# Substitutions in a minibinder against a transglutaminase-like protein

A phenylalanine on one of the target's helices lay at one end of the binding site, next to a valine from the same helix and an isoleucine on a nearby strand. The target was a transglutaminase-like domain-containing protein from Katanobacteria, possibly a single domain of it, and the binder was a 68-residue miniprotein. All structures and changes in binding described here were computed, not measured.

Target sequence: MEEIKKYLKHGKQTIPSDKITKLANAVPGDGFDFVVGTLDWLDKNLRVERNRPDWDKTFHKRTAAQIVDDGFSTGCTDVALVFVSLCRTKSIPTKYVEAIGKDWLEDRYKEGRIHGHAFAEVYLNDRWYVVDPEMGTIYVASTPYRFFEIYGTGLDTWDVGLHSFEEMRDKFLDFKKNYESTHL

Starting binder: MKEYEVIVDDDDDDDDDDLVRLTVTPPSGEKFRLVVPRELSSDDDIAEKVRELVNGNGEEVKVTIRRR

Folding the sequences together gives this model.
Amino acid sequence: MEEIKKYLKHGKQTIPSDKITKLANAVPGDGFDFVVGTLDWLDKNLRVERNRPDWDKTFHKRTAAQIVDDGFSTGCTDVALVFVSLCRTKSIPTKYVEAIGKDWLEDRYKEGRIHGHAFAEVYLNDRWYVVDPEMGTIYVASTPYRFFEIYGTGLDTWDVGLHSFEEMRDKFLDFKKNYESTHL
Amino acid sequence: MKEYEVIVDDDDDDDDDDLVRLTVTPPSGEKFRLVVPRELSSDDDIAEKVRELVNGNGEEVKVTIRRR
């Protein structure tokens, strides 16, 4: 009950603008139908623009309202923030989740960079469902966490202490040190 | 009665073997992806999980499963 009430509250990044409120009210349905409609809207209307020259000015810097106003996402974090803002505006308890790939933690990730992902969790029908808003996917039995370790759960990126790529990288490196010491 | 069509994607070569990807078509026609673990991927398991997910209003739900 108190966990559910916590995730009905907006973080500073998820406070809706008038535009977000109108958008939430325009998506048909409630509960699960709203979640599906929101995933569909995001897929069709929030353009993903990776590798922008200004990514360091936007990554972990924008609110959901700013992302919607700007009309583009830079990746999984931005899509998840807009998803979380819309769901909470329609009274669906929603967690923002930051995770680290186990493949990266265990030195199996070959891309030469950190491997992270942002998920959401929605409370529907007396249980939590993991949702990947960037991929438009709903998961049963928390299956993505077989491949990811959760390092932050909260209202938004600022609530979990992330305000820049550098802060995220530093958290990943610290997490990996602890992971190696407890899993070797 | 709400009727859902589920297509089981038998292409698991780009993910781990232990996940099964589903494409679900609700009555609205707006498809979404659902992922289940392989140990919960029988037709009866899938129908139960879809019903649990979508049955928030207590309406009867029919799930039709097709495998490719």

In the starting model, the binder's third strand paired with the target strand at I138 and V140. The binder's helix approached target F32, Y129 and the N125 loop, while binder D18, L19, P37 and E39 met the target helix bearing T143, R146 and F147. Each design was made from the running best and compared with it. Substitutions always refer to the binder.

## D18S

D18S left the predicted binding about as strong as before. Binder D18, in a loop, had formed a salt bridge with target R146, whereas serine only grazed R146 and F147. The bridge seemed dispensable, perhaps because binder E39 also paired with that arginine. The starting design remained the running best.

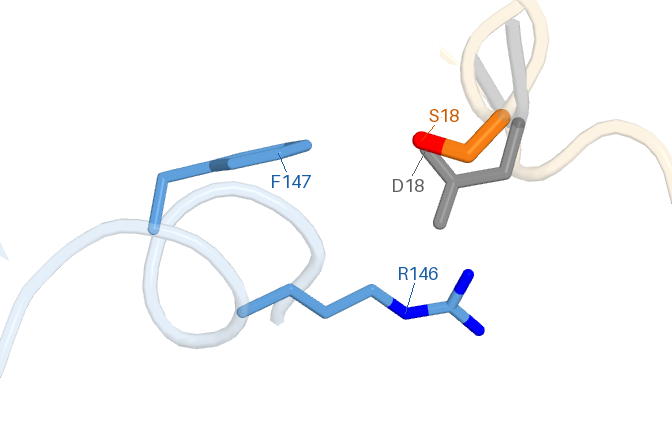
D18S beside target R146 and F147, with the old side chain gray, the new one orange and target residues blue. These views use one predicted model apiece and draw its polar contacts as dashes; only those that persist from model to model count as bonds in the text.

## V35P

The predicted effect of V35P on target engagement was a large reduction. Binder V35, in the third strand, had packed against target T137 and Y139 and made backbone hydrogen bonds with I138 and V140. Proline kept the packing but lost the hydrogen bonds, and binder L19, L34 and V36 also lost contacts. Proline has no amide hydrogen and fits strands poorly, so it probably broke the pairing. It was discarded.

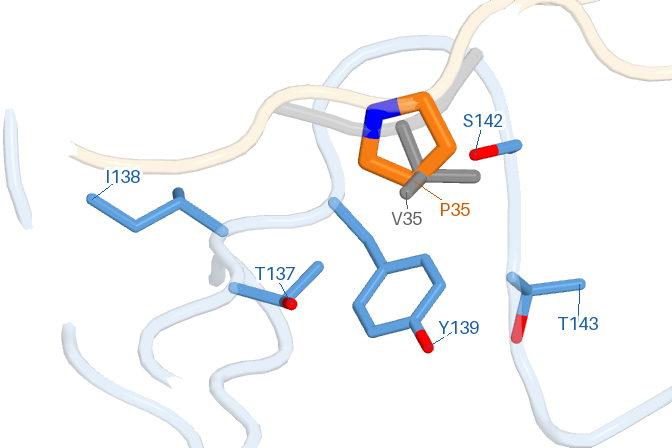
V35P with target T137, I138 and Y139.

## E52V + L53R

Next came E52V + L53R, modelled as a far looser binder than the running best. In the binder's helix, E52 had formed a salt bridge with target R127, and L53 had nestled against target F32, Y129 and I138. The new complex could not be placed reliably. A charge in that hydrophobic pocket was a plausible cause, but the substitutions could not be judged separately, and neither was kept.

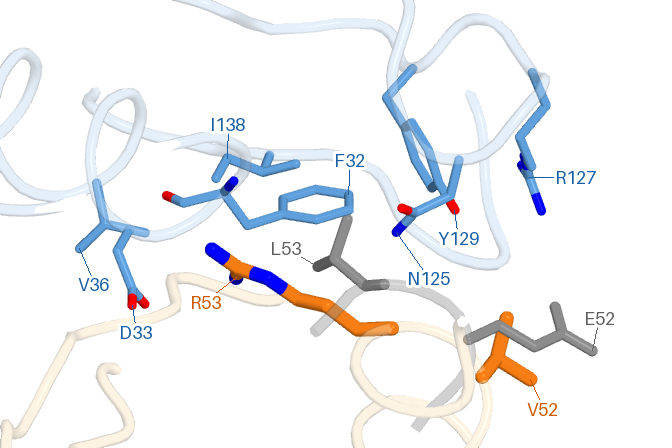
E52V + L53R with target F32, N125, R127, Y129 and I138.

## P37Q

P37Q gave a weaker predicted binder. Binder P37, at the end of the third strand, had rested on target T143, while glutamine lay against S142. Despite new contacts from binder V35 and K49, binder L19 lost its contact with T143 and E39 its salt bridge to R146. The rigid proline may have held this corner in position, and it was retained.

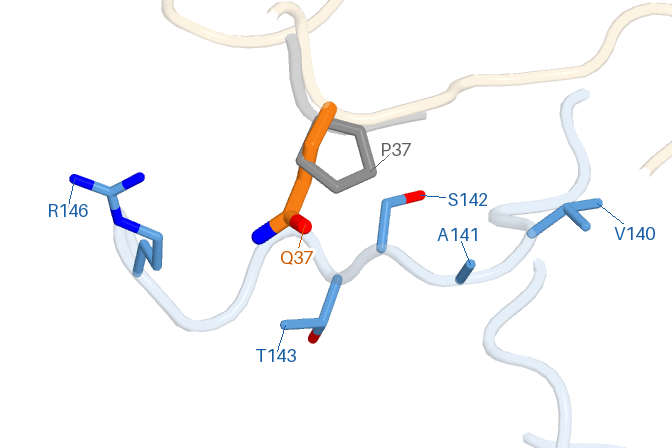
P37Q with target S142, T143 and R146.

## D18T

With D18T, predicted engagement was comparable to the running best. Threonine gave up the salt bridge and only brushed target R146. As with serine, a small neutral side chain served about as well as aspartate, and D18 stayed.

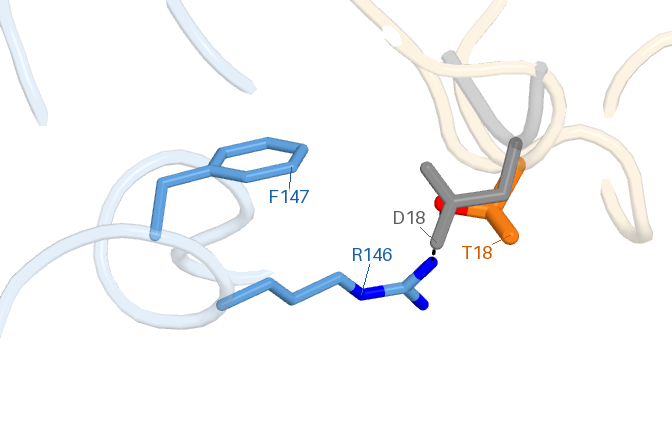
D18T with target R146 and F147.

## E52Y

E52Y was evaluated next, and the result was a looser predicted binder. Tyrosine kept the backbone hydrogen bond to target N125, added one to that residue's backbone, and packed against N125 and R127. The salt bridge with R127 was gone. The extra contacts brought no net benefit, and the substitution was dropped.

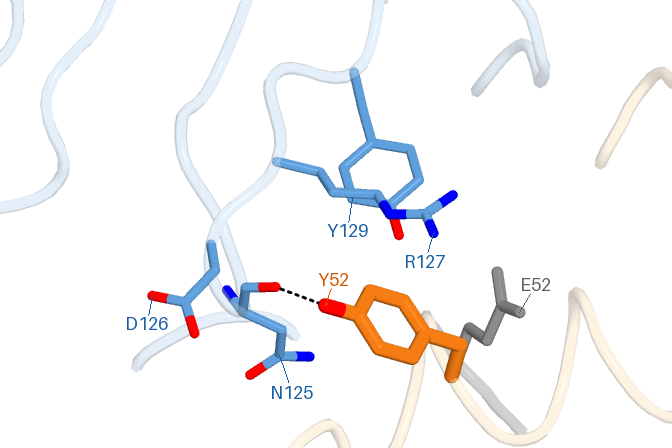
E52Y with target N125, R127 and Y129.

## K49H

K49H made the binder stronger in the prediction. Both lysine and histidine packed against target V140 from the binder's helix, so the contacts did not explain the gain. A compact, mostly neutral ring may have suited the valine better than a flexible, charged chain. This design became the running best.

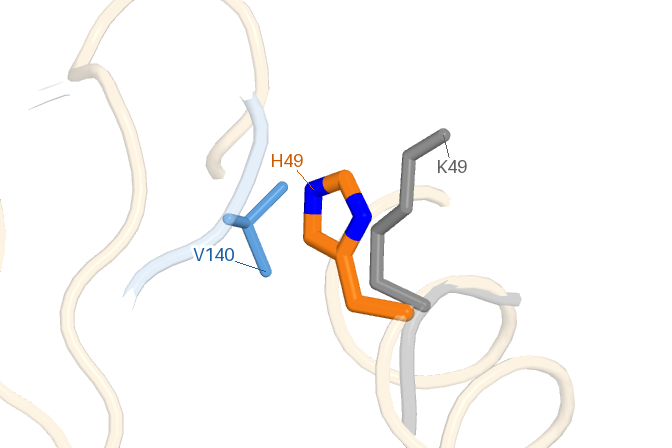
K49H with target V140.

## E52R + V54T

Predicted engagement improved with E52R + V54T. At binder position 52, arginine kept the backbone hydrogen bond to target N125 and replaced the salt bridge with packing against R127, despite their like charges. Threonine touched target F32, as valine had. Arginines can stack on one another, which may have softened the repulsion, but neither substitution could take the credit alone. Both joined H49 in the running best.

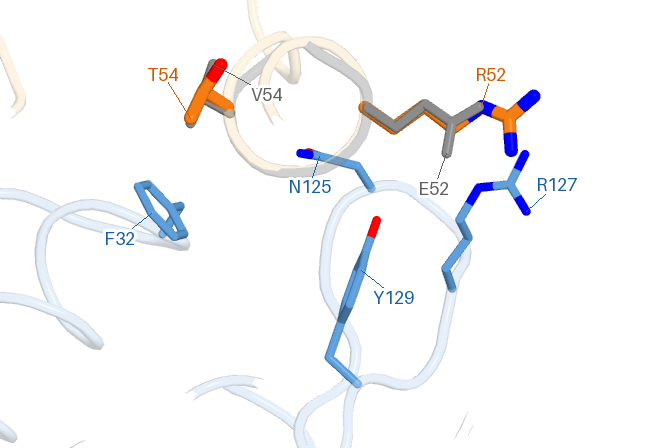
E52R + V54T with target F32, N125 and R127.

## N57D

The N57D design was predicted to bind as tightly as the running best. Neither residue at this binder loop position made steady contact with the target, so the added charge apparently had little to act on. N57 was kept.

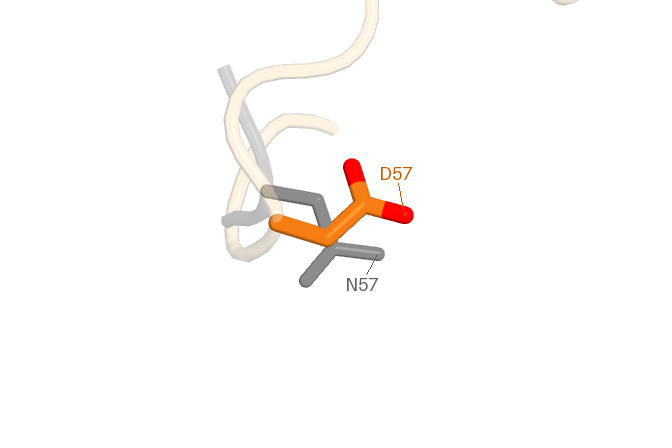
N57D, with no target residue close enough to be drawn.

## L34Q + L53V

L34Q + L53V left a much weaker predicted binder. Binder L34, in the third strand, had packed on target I138, which binder L53 also touched along with target F32 and Y129. No dependable arrangement of the complex emerged. Making one leucine polar and shortening the other probably undermined their shared hydrophobic cluster, though their separate costs were unknown. Both leucines stayed.

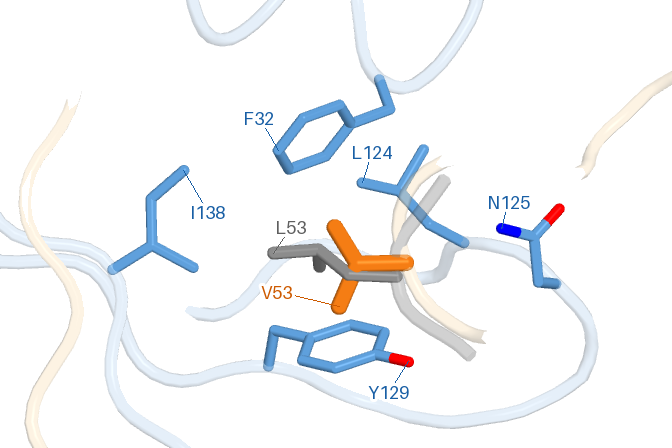
L53V with target F32, Y129 and I138.

## R33K

R33K had little effect on predicted engagement. Like arginine, lysine in the binder's third strand packed on target T137 and kept the backbone pairing with I138. It added a hydrogen bond to the backbone of target M135, without evident benefit. The two long, positive side chains seemed interchangeable, and R33 remained.

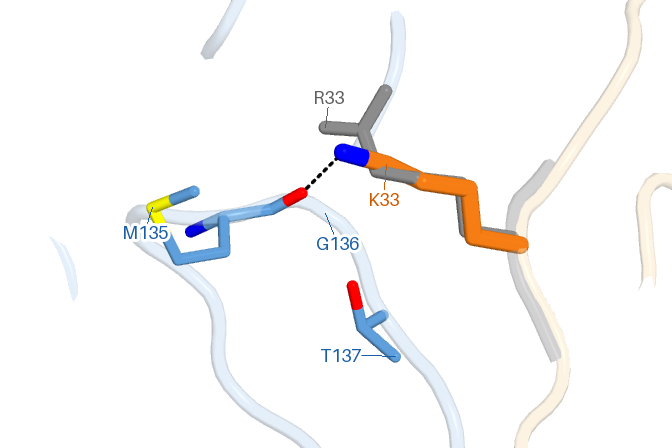
R33K with target M135, G136 and T137.

## E30Y + F32Y

The pair E30Y + F32Y was modelled as a looser binder than the running best. Binder E30, in a loop, had sat near the like-charged target D40, and tyrosine instead packed on G37 and D40. At binder position 32, in the third strand, tyrosine kept phenylalanine's contacts with target F32, V36 and I138. A hydroxyl in that nonpolar patch may have been costly, or the ring at position 30 too bulky. Neither substitution was carried forward.

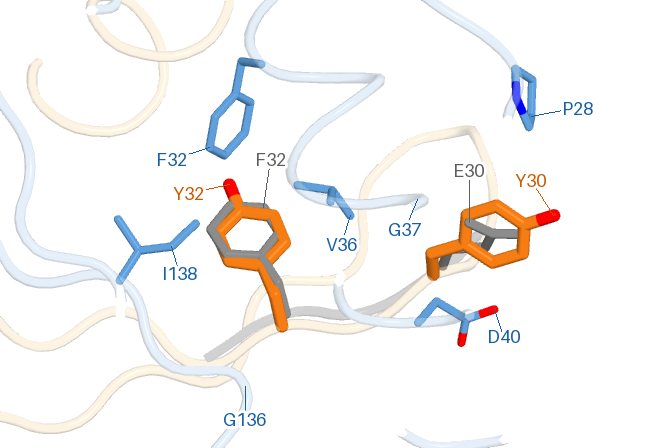
E30Y + F32Y with target F32, V36, G37, D40 and I138.

## L53Y

L53Y made the predicted binding far weaker. Tyrosine still touched target F32, Y129 and I138, but the backbone hydrogen bond to N125 disappeared. Although binder L34 gained contact with target V140, binder P37 left A141 and T143, and binder T54 left target F32. The larger side chain probably fitted the pocket poorly and shifted the binder. Leucine was retained.

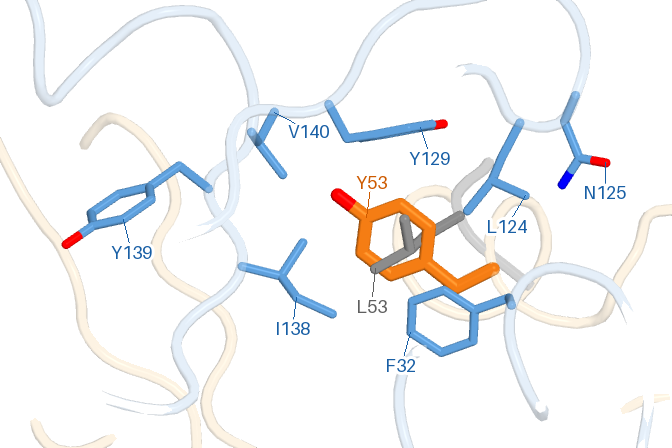
L53Y with target F32, N125, Y129 and I138.

## L53W + G56L

Predicted engagement fell sharply with L53W + G56L. Tryptophan reached target V36 as well as leucine's usual partners, but lost the hydrogen bond to N125, and binder F32 and T54 both came away from target F32. In the following binder loop, G56 had skimmed target N125, whereas leucine made no steady contact. The resemblance to L53Y suggested crowding, though losing the flexible glycine may also have mattered. The pair was rejected.

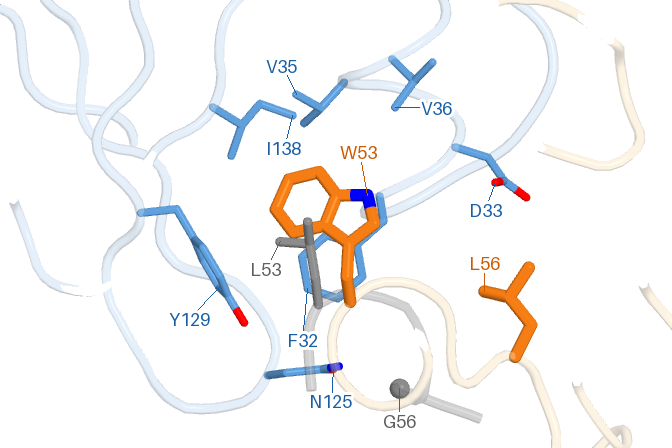
L53W + G56L with target F32, V36, N125, Y129 and I138.

## R52Y

R52Y was then assessed, and it was predicted to bind more loosely than the running best. Tyrosine removed the like-charge pairing with target R127, still packed against it, and added a hydrogen bond to the backbone of N125. The contacts did not account for the loss. Tyrosine had now trailed both glutamate and arginine, hinting that this position preferred a flexible, charged side chain. R52 stayed.

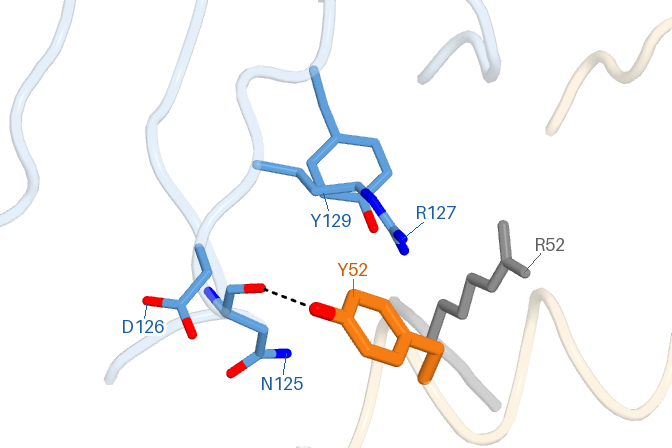
R52Y with target N125, R127 and Y129.

## L19W + R33E

L19W + R33E yielded a weaker predicted binder. In the binder's second strand, tryptophan extended leucine's contacts with target T143 and F147 to Y139 and P144, while binder P37 lost touch with T143. Glutamate at position 33 kept the strand pairing and added a hydrogen bond to target T137. Either the bulk or the charge reversal could have been responsible, and neither was kept.

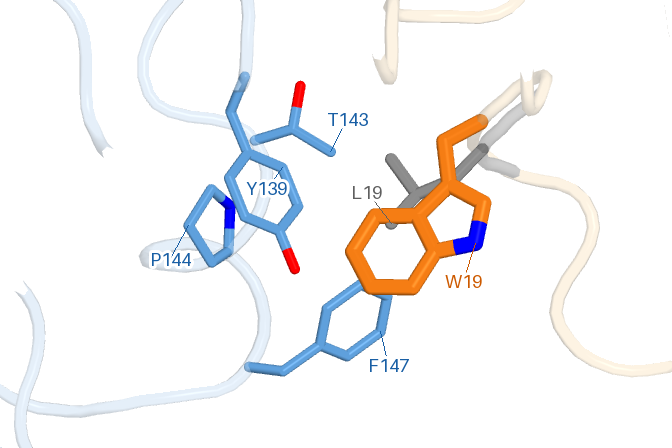
L19W with target Y139, T143, P144 and F147.

## E30I

With E30I, predicted engagement improved on the running best. Isoleucine removed the binder's negative charge beside target D40 and packed against both D40 and V36. It probably relieved repulsion while extending the hydrophobic patch. The earlier tyrosine had also removed the charge, but had not reached V36 and had come with F32Y. E30I was carried forward.

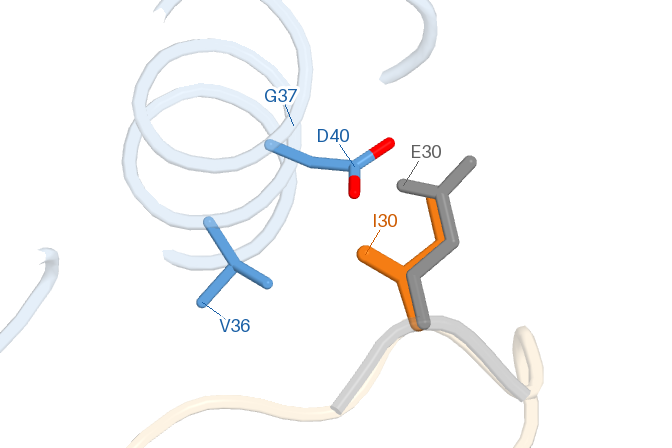
E30I with target V36, G37 and D40.

## The resulting design

The best design overall carried E30I + K49H + E52R + V54T. It was predicted to bind far better than the start, with a confidently modelled interface.

Final binder: MKEYEVIVDDDDDDDDDDLVRLTVTPPSGIKFRLVVPRELSSDDDIAEHVRRLTNGNGEEVKVTIRRR

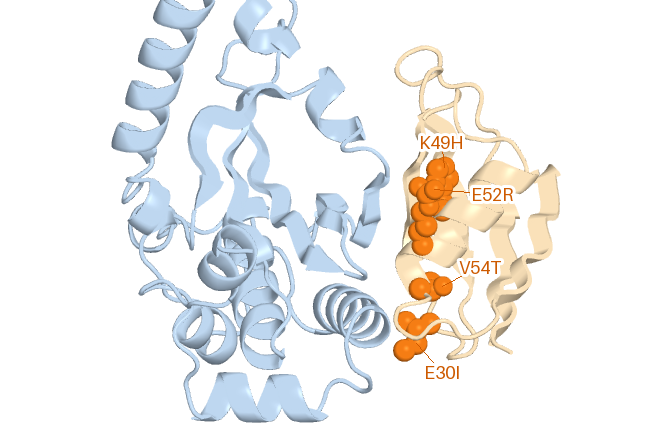
The final complex, with the target pale blue, the binder pale orange and side chains that differ from the start as orange spheres.

## What this target wants from a binder

The predictions favored a strand paired with target I138 and V140 through binder positions 33 and 35, with no proline at 35. They also favored a hydrophobic cluster of binder F32, L34 and L53 against target F32, V36, Y129 and I138. Leucine fared best at 53: every design that replaced it did far worse, although only tyrosine was tested alone.

Around that core, the predictions favored isoleucine over an acid at binder position 30, histidine at 49 beside target V140, and proline at 37 near target T143. Arginine at 52 was favored together with threonine at 54, while tyrosine at 52 was one to avoid. Binder positions 18 and 57 tolerated the small polar substitutions tried, and 33 accepted either arginine or lysine. No design that introduced a large aromatic side chain improved predicted binding, even when it added contacts.